An antibody Fv against a Bacteroidota response regulator receiver domain

The starting design was an antibody Fv set against a response regulator receiver domain-containing protein from Bacteroidota. It lay across an exposed strand and the helices flanking it, with CDR-H3 on the strand and the light-chain loops reaching to either side. All structures and binding effects described here were computed, not measured in a laboratory.

Target sequence: MKRKLNSILLVDDDPDDNFYHQIVINKMNMVNQIDIAANGIEALAYLKKEECVAPDIIFLDLNMPKMNGWEFLEEYKHLGISVKAKVLIVILTTSANPDDIKRAKEIEDVTGFETKPLTKELLREILEQHFQDYL

Starting design: VH: QVQLQQSGPELVKPGASVKISCKASGYTFTRYSISWVKQRPGEGPEWIGRIDPRNGGTSSTGKFKDKATLTADKSSNTAYIHLSSLTSEDSAVYFCARDHITFGLDYWGQGTTLTVSS VL: DIQMTQSPASLSASVGEAVTITCRLSENVNGWLAWYQQKQGKSPQLLVYRASYLNEGVPSRFSGSGSGTQFSLKINSLQPEDFGTYYCQHYFDDPWTFGGGTKLEIK

Modelled complex:
């Protein structure tokens, strides 16, 4: 039996990246909803809504205005278990320099670290590893 | 299908050098680093280092810094390890593996046996 | 370098039994730990990543657990194909290191 993911949250200030990633995700036809937050502040506001159903996956860019990905993760660690328990956080960034990889590995909430673009191949790998029933 | 195909076994004399190849297929070569691992008979694996095929950047265990040189050729989807000044201590099976930041060493080559014999 | 101590070094068990292999580290790796199975004459194969996630195709009788500096691999209901050598490996910080291995023999 195939199931759809409830939602994916894209946290990224780049409208071209958001547009491309929505196309890739929609072609997989495996998610009910894609939401976008343009920075960490918007992402936290999204997650703190009383009516929020936590996303299955957050794809988090590191370089954003107002609140960057690192600052978002610092605030995210204080959110309650009901918000965090089902969420995979995957950092999705333009460059995988060694310092960023090491820093990401020090953060308990981070599930994975990937480079842009989010291709159909990469998304399938993530789904196969974490969401086998949805394929 | 992701595959890493390594070059065949090598029998060489002490003091020589050898270059082992690892040809990748079934994925975009430049998206993942390639790690190299040494395993002597009866011992556990030992991480040598990795190469980022996008920019040629490397990281390695200090023990191998002057022993092993890692390179990659984007046009042929092939990573290489060059081992120099060989001694009997270098006799081992050498593996390449796809280096996935999240999943670890998720696909491995079949291994290349290096025998250094006087 | 992060030192990794695997125990036991060898283990014999019967088909249908459960076994647990332990990996103790000199430093916290924040769960960036993998387990590999290696059959005689073959390459290691990834079983578990991030301490507790099963790699694609790995039977559910395998499970990883642990945090901080101590991790375990458990195999429930051993099967004949489970014999071989098991290695833990951290991939937290360079250089990466492997445990010394646990040789599992099926009685």
């Amino acid at each position: 039996m195939k199931r759809k993911l409830n939602s994916i949250l894209l946290v990224d200030d780049d409208p071209d990246d958001n547009f491309y990633h929505q196309i890739v995700i929609n072609k997989m036809n495996m998610v009910n909803q894609i939401d976008i937050a343009a920075n960490g502040i918007e992402a936290l506001a999204y997650l703190k809504k009383e009516e929020c159903v936590a996303p299955d996956i957050i794809f988090l860019d590191l370089n954003m205005p107002k609140m960057n990905g690192w600052e978002f993760l610092e605030e995210y660690k204080h959110l309650g278990i009901s918000v965090k328990a089902k969420v995979l956080i995957v950092i999705l960034t333009t460059s995988a320099n060694p310092d960023d990889i090491k820093r990401a590995k020090e953060i308990e909430d981070v599930t994975g670290f990937e480079t842009k673009p989010l291709t159909k191949e990469l998304l399938r790998e993530i789904l196969e590893q974490h969401f086998q029933d949805y394929l | 299908q992701v595959q890493l195909q390594q070059s065949g076994p090598e029998l060489v004399k002490p003091g020589a050098s050898v270059k082992i190849s690892c040809k990748a297929s079934g994925y975009t070569f430049t998206r993942y680093s390639i790690s190299w691992v040494k395993q002597r008979p009866g011992e556990g694996p030992e991480w040598i280092g990795r190469i980022d095929p996008r920019n040629g950047g490397t990281s390695s265990t200090g023990k191998f810094k002057d022993k092993a040189t890692l390179t990659a050729d984007k046009s042929s989807n092939t990573a290489y390890i060059h081992l120099s000044s060989l001694t009997s201590e270098d006799s081992a099976v050498y593996f390449c593996a796809r280096d996935h930041i999240t999943f670890g060493l998720d696909y491995w080559g079949q291994g290349t046996t290096l025998t250094v014999s006087s | 370098d992060i030192q990794m101590t695997q125990s036991p070094a060898s283990l014999s068990a019967s088909v249908g039994e459960a076994v647990t292999i332990t990996c103790r580290l000199s430093e916290n790796v924040n769960g960036w730990l993998a387990w590999y199975q290696q059959k005689q004459g073959k390459s290691p194969q990834l079983l578990v990543y991030r301490a507790s996630y099963l790699n694609e195709g790995v039977p559910s009788r395998f499970s990883g657990s642990g945090s901080g500096t101590q991790f375990s691999l458990k195999i429930n209901s051993l099967q004949p194909e489970d014999f071989g050598t098991y290695y833990c490996q951290h991939y937290f910080d360079d250089p990466w290191t492997f445990g010394g291995g646990t040789k599992l023999e099926i009685k």

Residues are numbered sequentially along each chain. Heavy-chain I101 and T102 covered target I101, G112 and F113, while heavy-chain R98 formed a salt bridge with target E125. Light-chain N30, W32, Y91 and F92 gathered around target K105, and light-chain Y49 and Y53 rested against target H130. This design was the first parent sequence, against which mutants were judged until one replaced it.

Heavy-chain R31->S with light-chain Y91->L ranked far worse than the parent sequence. The arginine had hydrogen-bonded to the backbone of target T115 and P117, and the tyrosine's backbone to target K105. Serine lacks arginine's reach, and leucine may have supported CDR-L3 differently, but the mutant could not be placed reliably, so neither explanation could be checked.

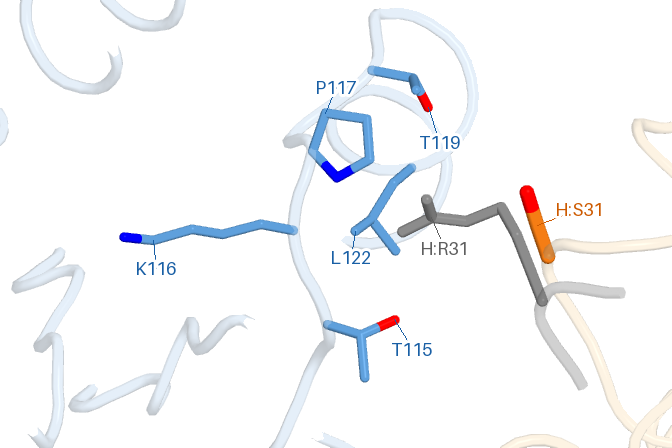
Heavy-chain R31->S near target T115 and P117, with the old side chain gray, the new one orange and target residues blue. In every panel, a dashed line is a polar contact in that particular model; only those that persist from model to model count as bonds in the text.

The combination of heavy-chain H100->N, light-chain R50->S and light-chain Y91->E was predicted to weaken binding greatly. In the parent sequence these positions hydrogen-bonded to target E114, the backbone of target V110 and T111, and target K105, respectively. No dependable binding mode emerged. Trading a long cation for serine while adding a carboxylate may have suited this largely acidic surface poorly.

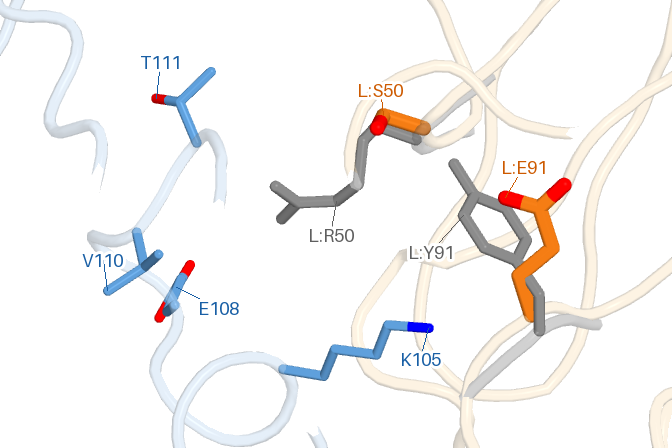
Light-chain R50->S and Y91->E near target K105, V110 and T111.

Heavy-chain R31->L, together with light-chain N30->P and N55->F, ranked far worse. All the original side chains had made hydrogen bonds: R31 to the backbone of target T115 and P117, N30 to that of target K105 and E106, and N55 to target Q129. The nonpolar replacements could not supply these, which may explain why the modelled placement became uncertain.

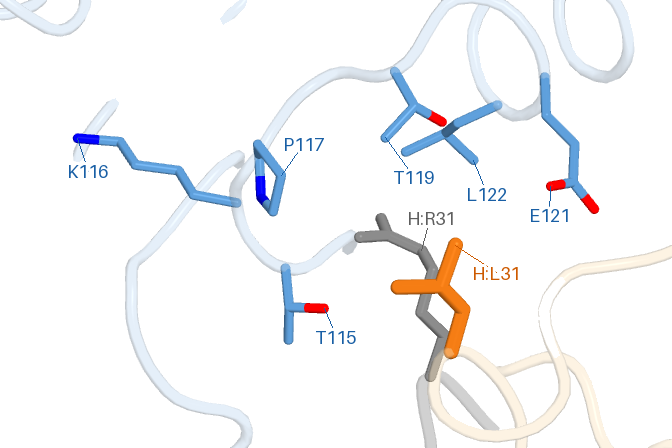
Heavy-chain R31->L beside target T115, P117 and T119.

Pairing heavy-chain R31->M with light-chain Y49->N was predicted to strengthen binding, and this mutant became the parent sequence. Methionine only grazed target T115 and P117, so arginine's hydrogen bonds there were evidently dispensable. At framework position 49, a ring lying against target Q129 and H130 and bonded to the latter gave way to a small amide bonded to Q129. Amides pair readily, each being both donor and acceptor, though neither change was tested alone.

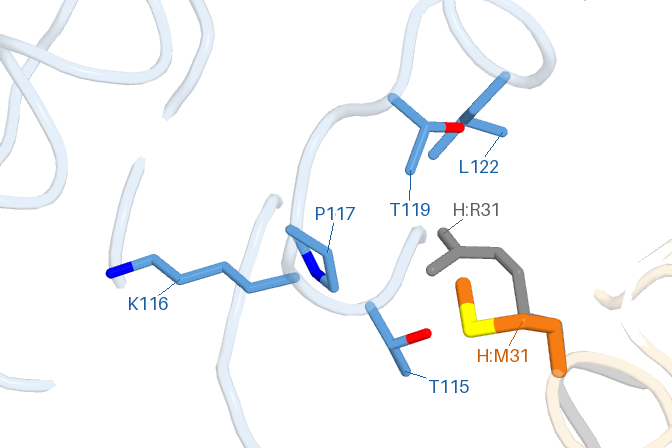
Heavy-chain R31->M beside target T115 and P117.

Heavy-chain D106->N with the light-chain reversion N49->Y ranked worse. Position 106 went from no lasting contact to brushing target E125. The tyrosine again lay against target Q129 and H130, hydrogen-bonding to the backbone of the former and to the latter. These richer contacts did not explain the decline, which could have come from either change.

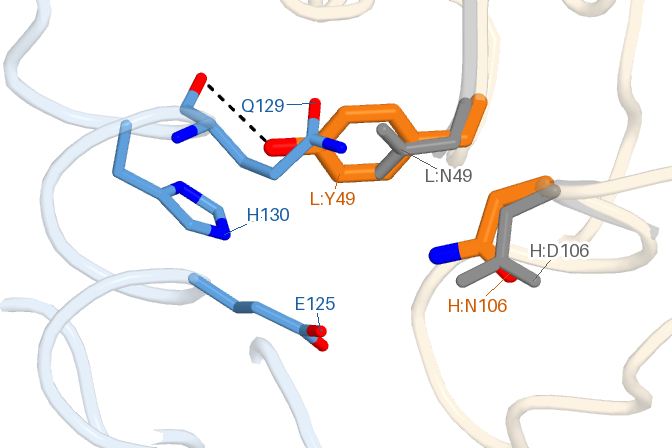
Light-chain N49->Y and heavy-chain D106->N near target E125, Q129 and H130.

Weaker binding was predicted for heavy-chain R98->Y combined with light-chain N49->L. The salt bridge to target E125 disappeared, and leucine touched target Q129 without asparagine's hydrogen bond. Heavy-chain D106 now sat close to target E125, suggesting repulsion with no arginine to offset it.

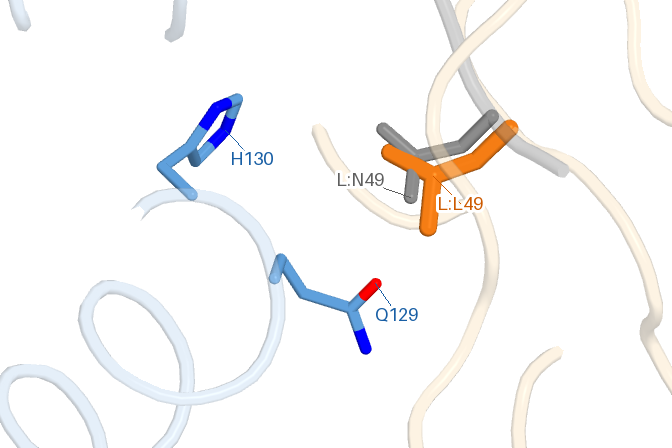
Light-chain N49->L beside target Q129 and H130.

A mutant carrying light-chain L54->Q and F92->W ranked worse. Position 54 remained at the fringe of target E128, Q129 and Q132. Tryptophan lay against target K105 and E106 as phenylalanine had, and its backbone gained a hydrogen bond to K105. Heavy-chain D106 again approached target E125, but the local contacts offered no clear cause.

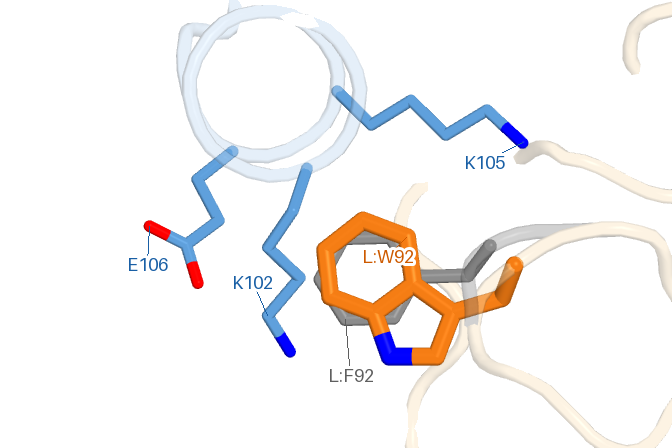
Light-chain F92->W near target K102, K105 and E106.

Heavy-chain R54->N, with light-chain N30->G and N49->S, was predicted to weaken binding. Serine kept the hydrogen bond to target Q129, but position 54 lost its faint contact with target A96 and T115. Glycine, lacking a side chain, gave up the bond to the backbone of target K105, a plausible part of the cost.

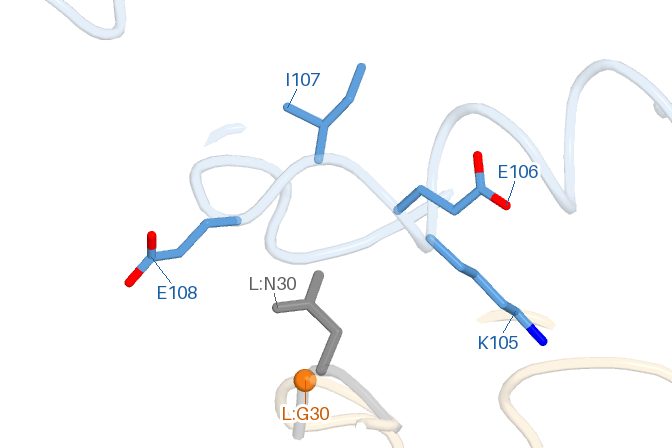
Light-chain N30->G beside target K105 and E106.

Light-chain W32->S and Y53->G together ranked far worse. The tryptophan had pressed against target K105 and bonded to its backbone, while the tyrosine had covered target H130. Without these rings the Fv adopted a different pose, with S32 bonded to target E125 and G53 out of contact. The aromatic pair had probably helped fix its orientation.

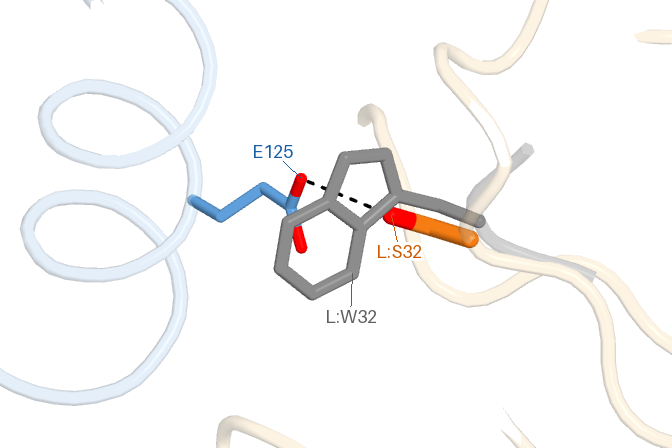
Light-chain W32->S and target E125, with the old binder laid onto the new pose.

Heavy-chain Y27->L with light-chain R50->K ranked about the same, and the parent sequence was retained. Position 27 stayed clear of the target. Lysine kept the hydrogen bond to the backbone of target V110 but lost arginine's contacts with target T111, suggesting that either long, positive donor could serve this loop.

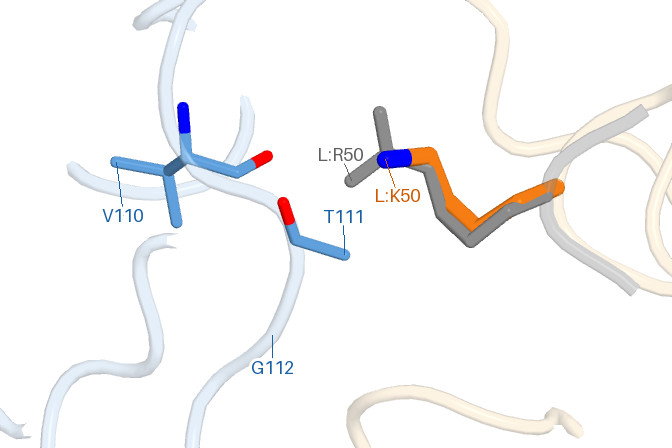
Light-chain R50->K beside target V110 and T111.

For heavy-chain R98->L with T102->F, the prediction was much weaker binding. Leucine could not replace the salt bridge to target E125. Threonine had fitted against target G112 and hydrogen-bonded to target E114 and the backbone of F113, in a space where a bulky ring without a hydroxyl probably fitted badly. The mutant had no trustworthy pose to confirm this.

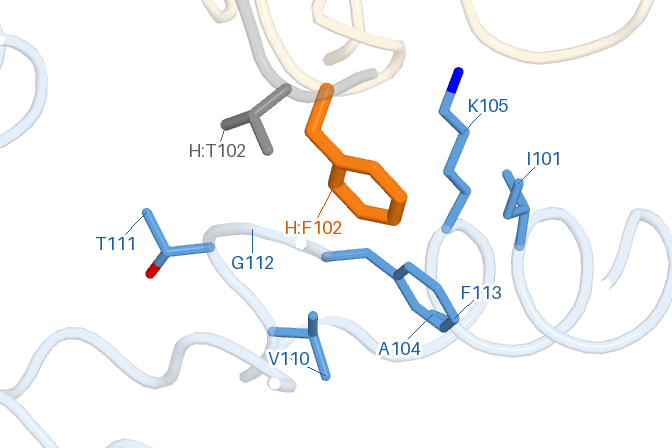
Heavy-chain T102->F near target T111, G112 and F113.

Heavy-chain M31->R and Y32->H, joined by light-chain Y53->W, ranked better and were carried forward. Arginine recovered its bonds to the backbone of target T115 and P117, while position 32 lost a glancing contact with target E125. Where tyrosine had rested on target H130, the broader indole spanned target T111, Q129 and H130. Heavy-chain H100 also gained a hydrogen bond to target E125. Wider coverage plausibly helped, but no change could be credited separately.

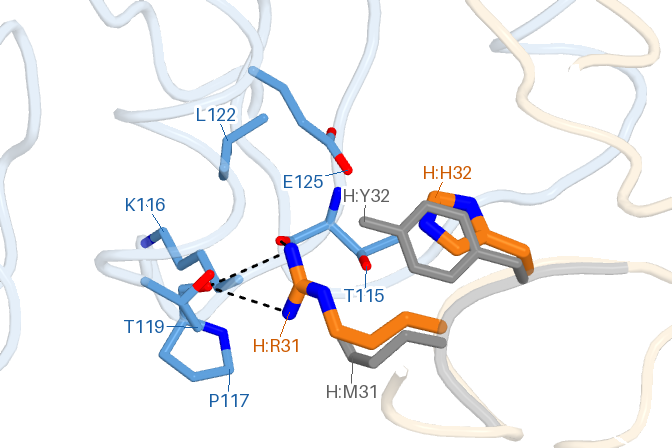
Heavy-chain M31->R and Y32->H near target T115, P117 and E125.

Heavy-chain G26->S with F103->Y was predicted to strengthen binding, giving a new parent sequence. Position 26 engaged the target neither before nor after. Phenylalanine had lain against target E125 and Q129, whereas tyrosine lay against Q129 and H130 and hydrogen-bonded to the histidine, a bond its hydroxyl made possible. Heavy-chain T28 also gained a hydrogen bond to target E121, so an indirect contribution from neighbouring S26 remained possible.

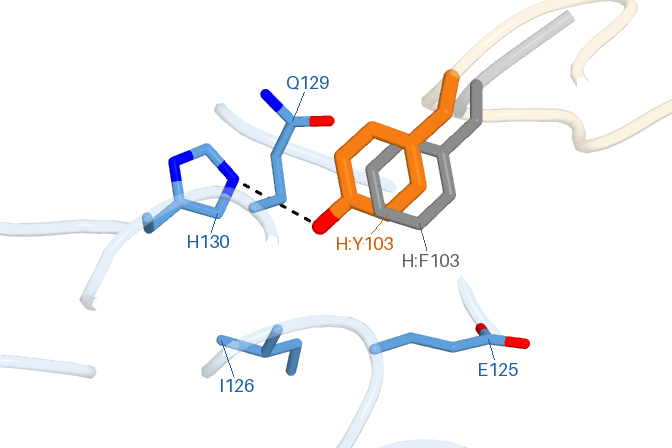
Heavy-chain F103->Y beside target E125, Q129 and H130.

Heavy-chain H100->K and I101->W, along with light-chain F92->G, ranked far worse. The histidine had bonded to target E125, the isoleucine had nestled against target I101 and F113, and the phenylalanine had covered target K105 and E106. Crowding the hydrophobic patch while stripping away a ring may have been responsible, although the predicted complex was too uncertain to tell.

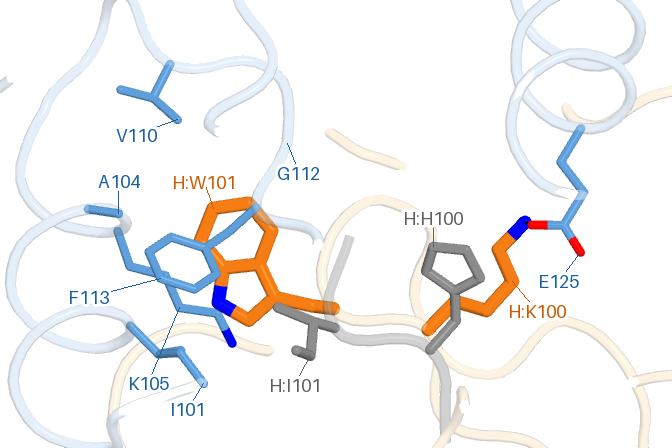
Heavy-chain I101->W and H100->K near target I101, F113 and E125.

A large loss of binding was predicted for heavy-chain H32->F with Y103->G. Position 32 still only skimmed target E125, but glycine abandoned the contacts with target Q129 and H130. Elsewhere in CDR-H3, R98 and H100 let go of target E125, and T102 lost its bond to the backbone of target F113. New salt bridges from heavy-chain R31 to target E121 and E125 did not compensate. The tyrosine had probably braced the whole loop.

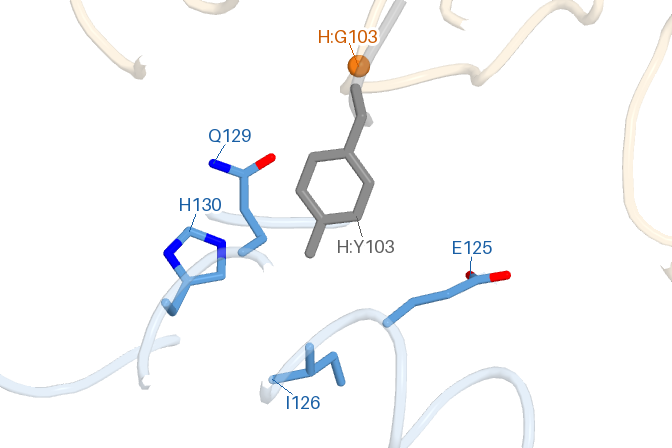
Heavy-chain Y103->G beside target Q129 and H130.

Heavy-chain R31->G and Y103->E with light-chain N55->H ranked worse. Position 31, by then only loosely touching the target, kept just a trace of contact with T115, and position 55 remained marginal to target Q129. Glutamate lost the ring's packing and its bond to target H130, and brought negative charge near target E125, both likely costs. Light-chain N49 also lost its bond to target Q129.

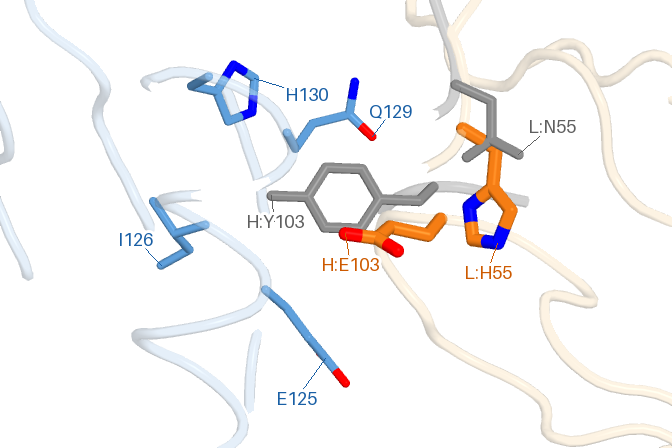
Heavy-chain Y103->E and light-chain N55->H near target E125, Q129 and H130.

The best design was the parent sequence established by heavy-chain G26->S and F103->Y, which also carried heavy-chain Y32->H and light-chain Y49->N and Y53->W. It ranked far better than the start, with a confidently predicted interface.

Final design: VH: QVQLQQSGPELVKPGASVKISCKASSYTFTRHSISWVKQRPGEGPEWIGRIDPRNGGTSSTGKFKDKATLTADKSSNTAYIHLSSLTSEDSAVYFCARDHITYGLDYWGQGTTLTVSS VL: DIQMTQSPASLSASVGEAVTITCRLSENVNGWLAWYQQKQGKSPQLLVNRASWLNEGVPSRFSGSGSGTQFSLKINSLQPEDFGTYYCQHYFDDPWTFGGGTKLEIK

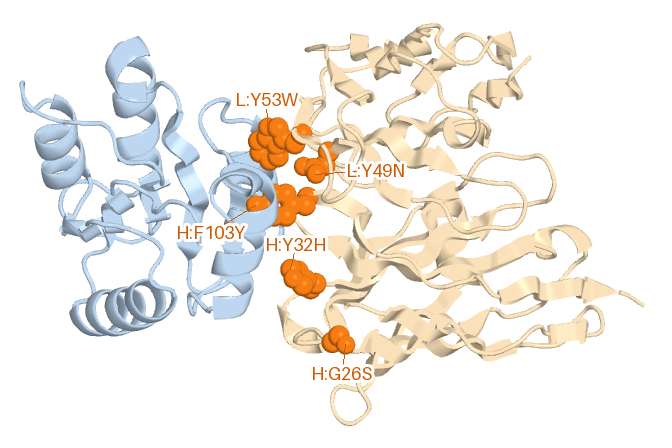
The whole final complex, with the target pale blue, the binder pale orange and side chains that differ from the start as orange spheres.

The predictions favored a compact CDR-H3 tip on the strand, with heavy-chain I101 against target I101 and F113 and heavy-chain T102 bonded to the F113 backbone. Around target Q129 and H130 they favored polar aromatics, heavy-chain Y103 and light-chain W53, beside a small hydrogen-bonding residue at light-chain 49. Target E125 suited a cation and a donor, heavy-chain R98 and H100. Target K105 was best held by the rings of light-chain W32 and F92 and by hydrogen bonds from light-chain N30 and the Y91 backbone, while the target V110 backbone accepted arginine or lysine at light-chain 50. Although the changes always came in groups, the predictions argued against shrinking the contact aromatics, enlarging heavy-chain 101 or 102, and removing positive or adding negative charge near target E125.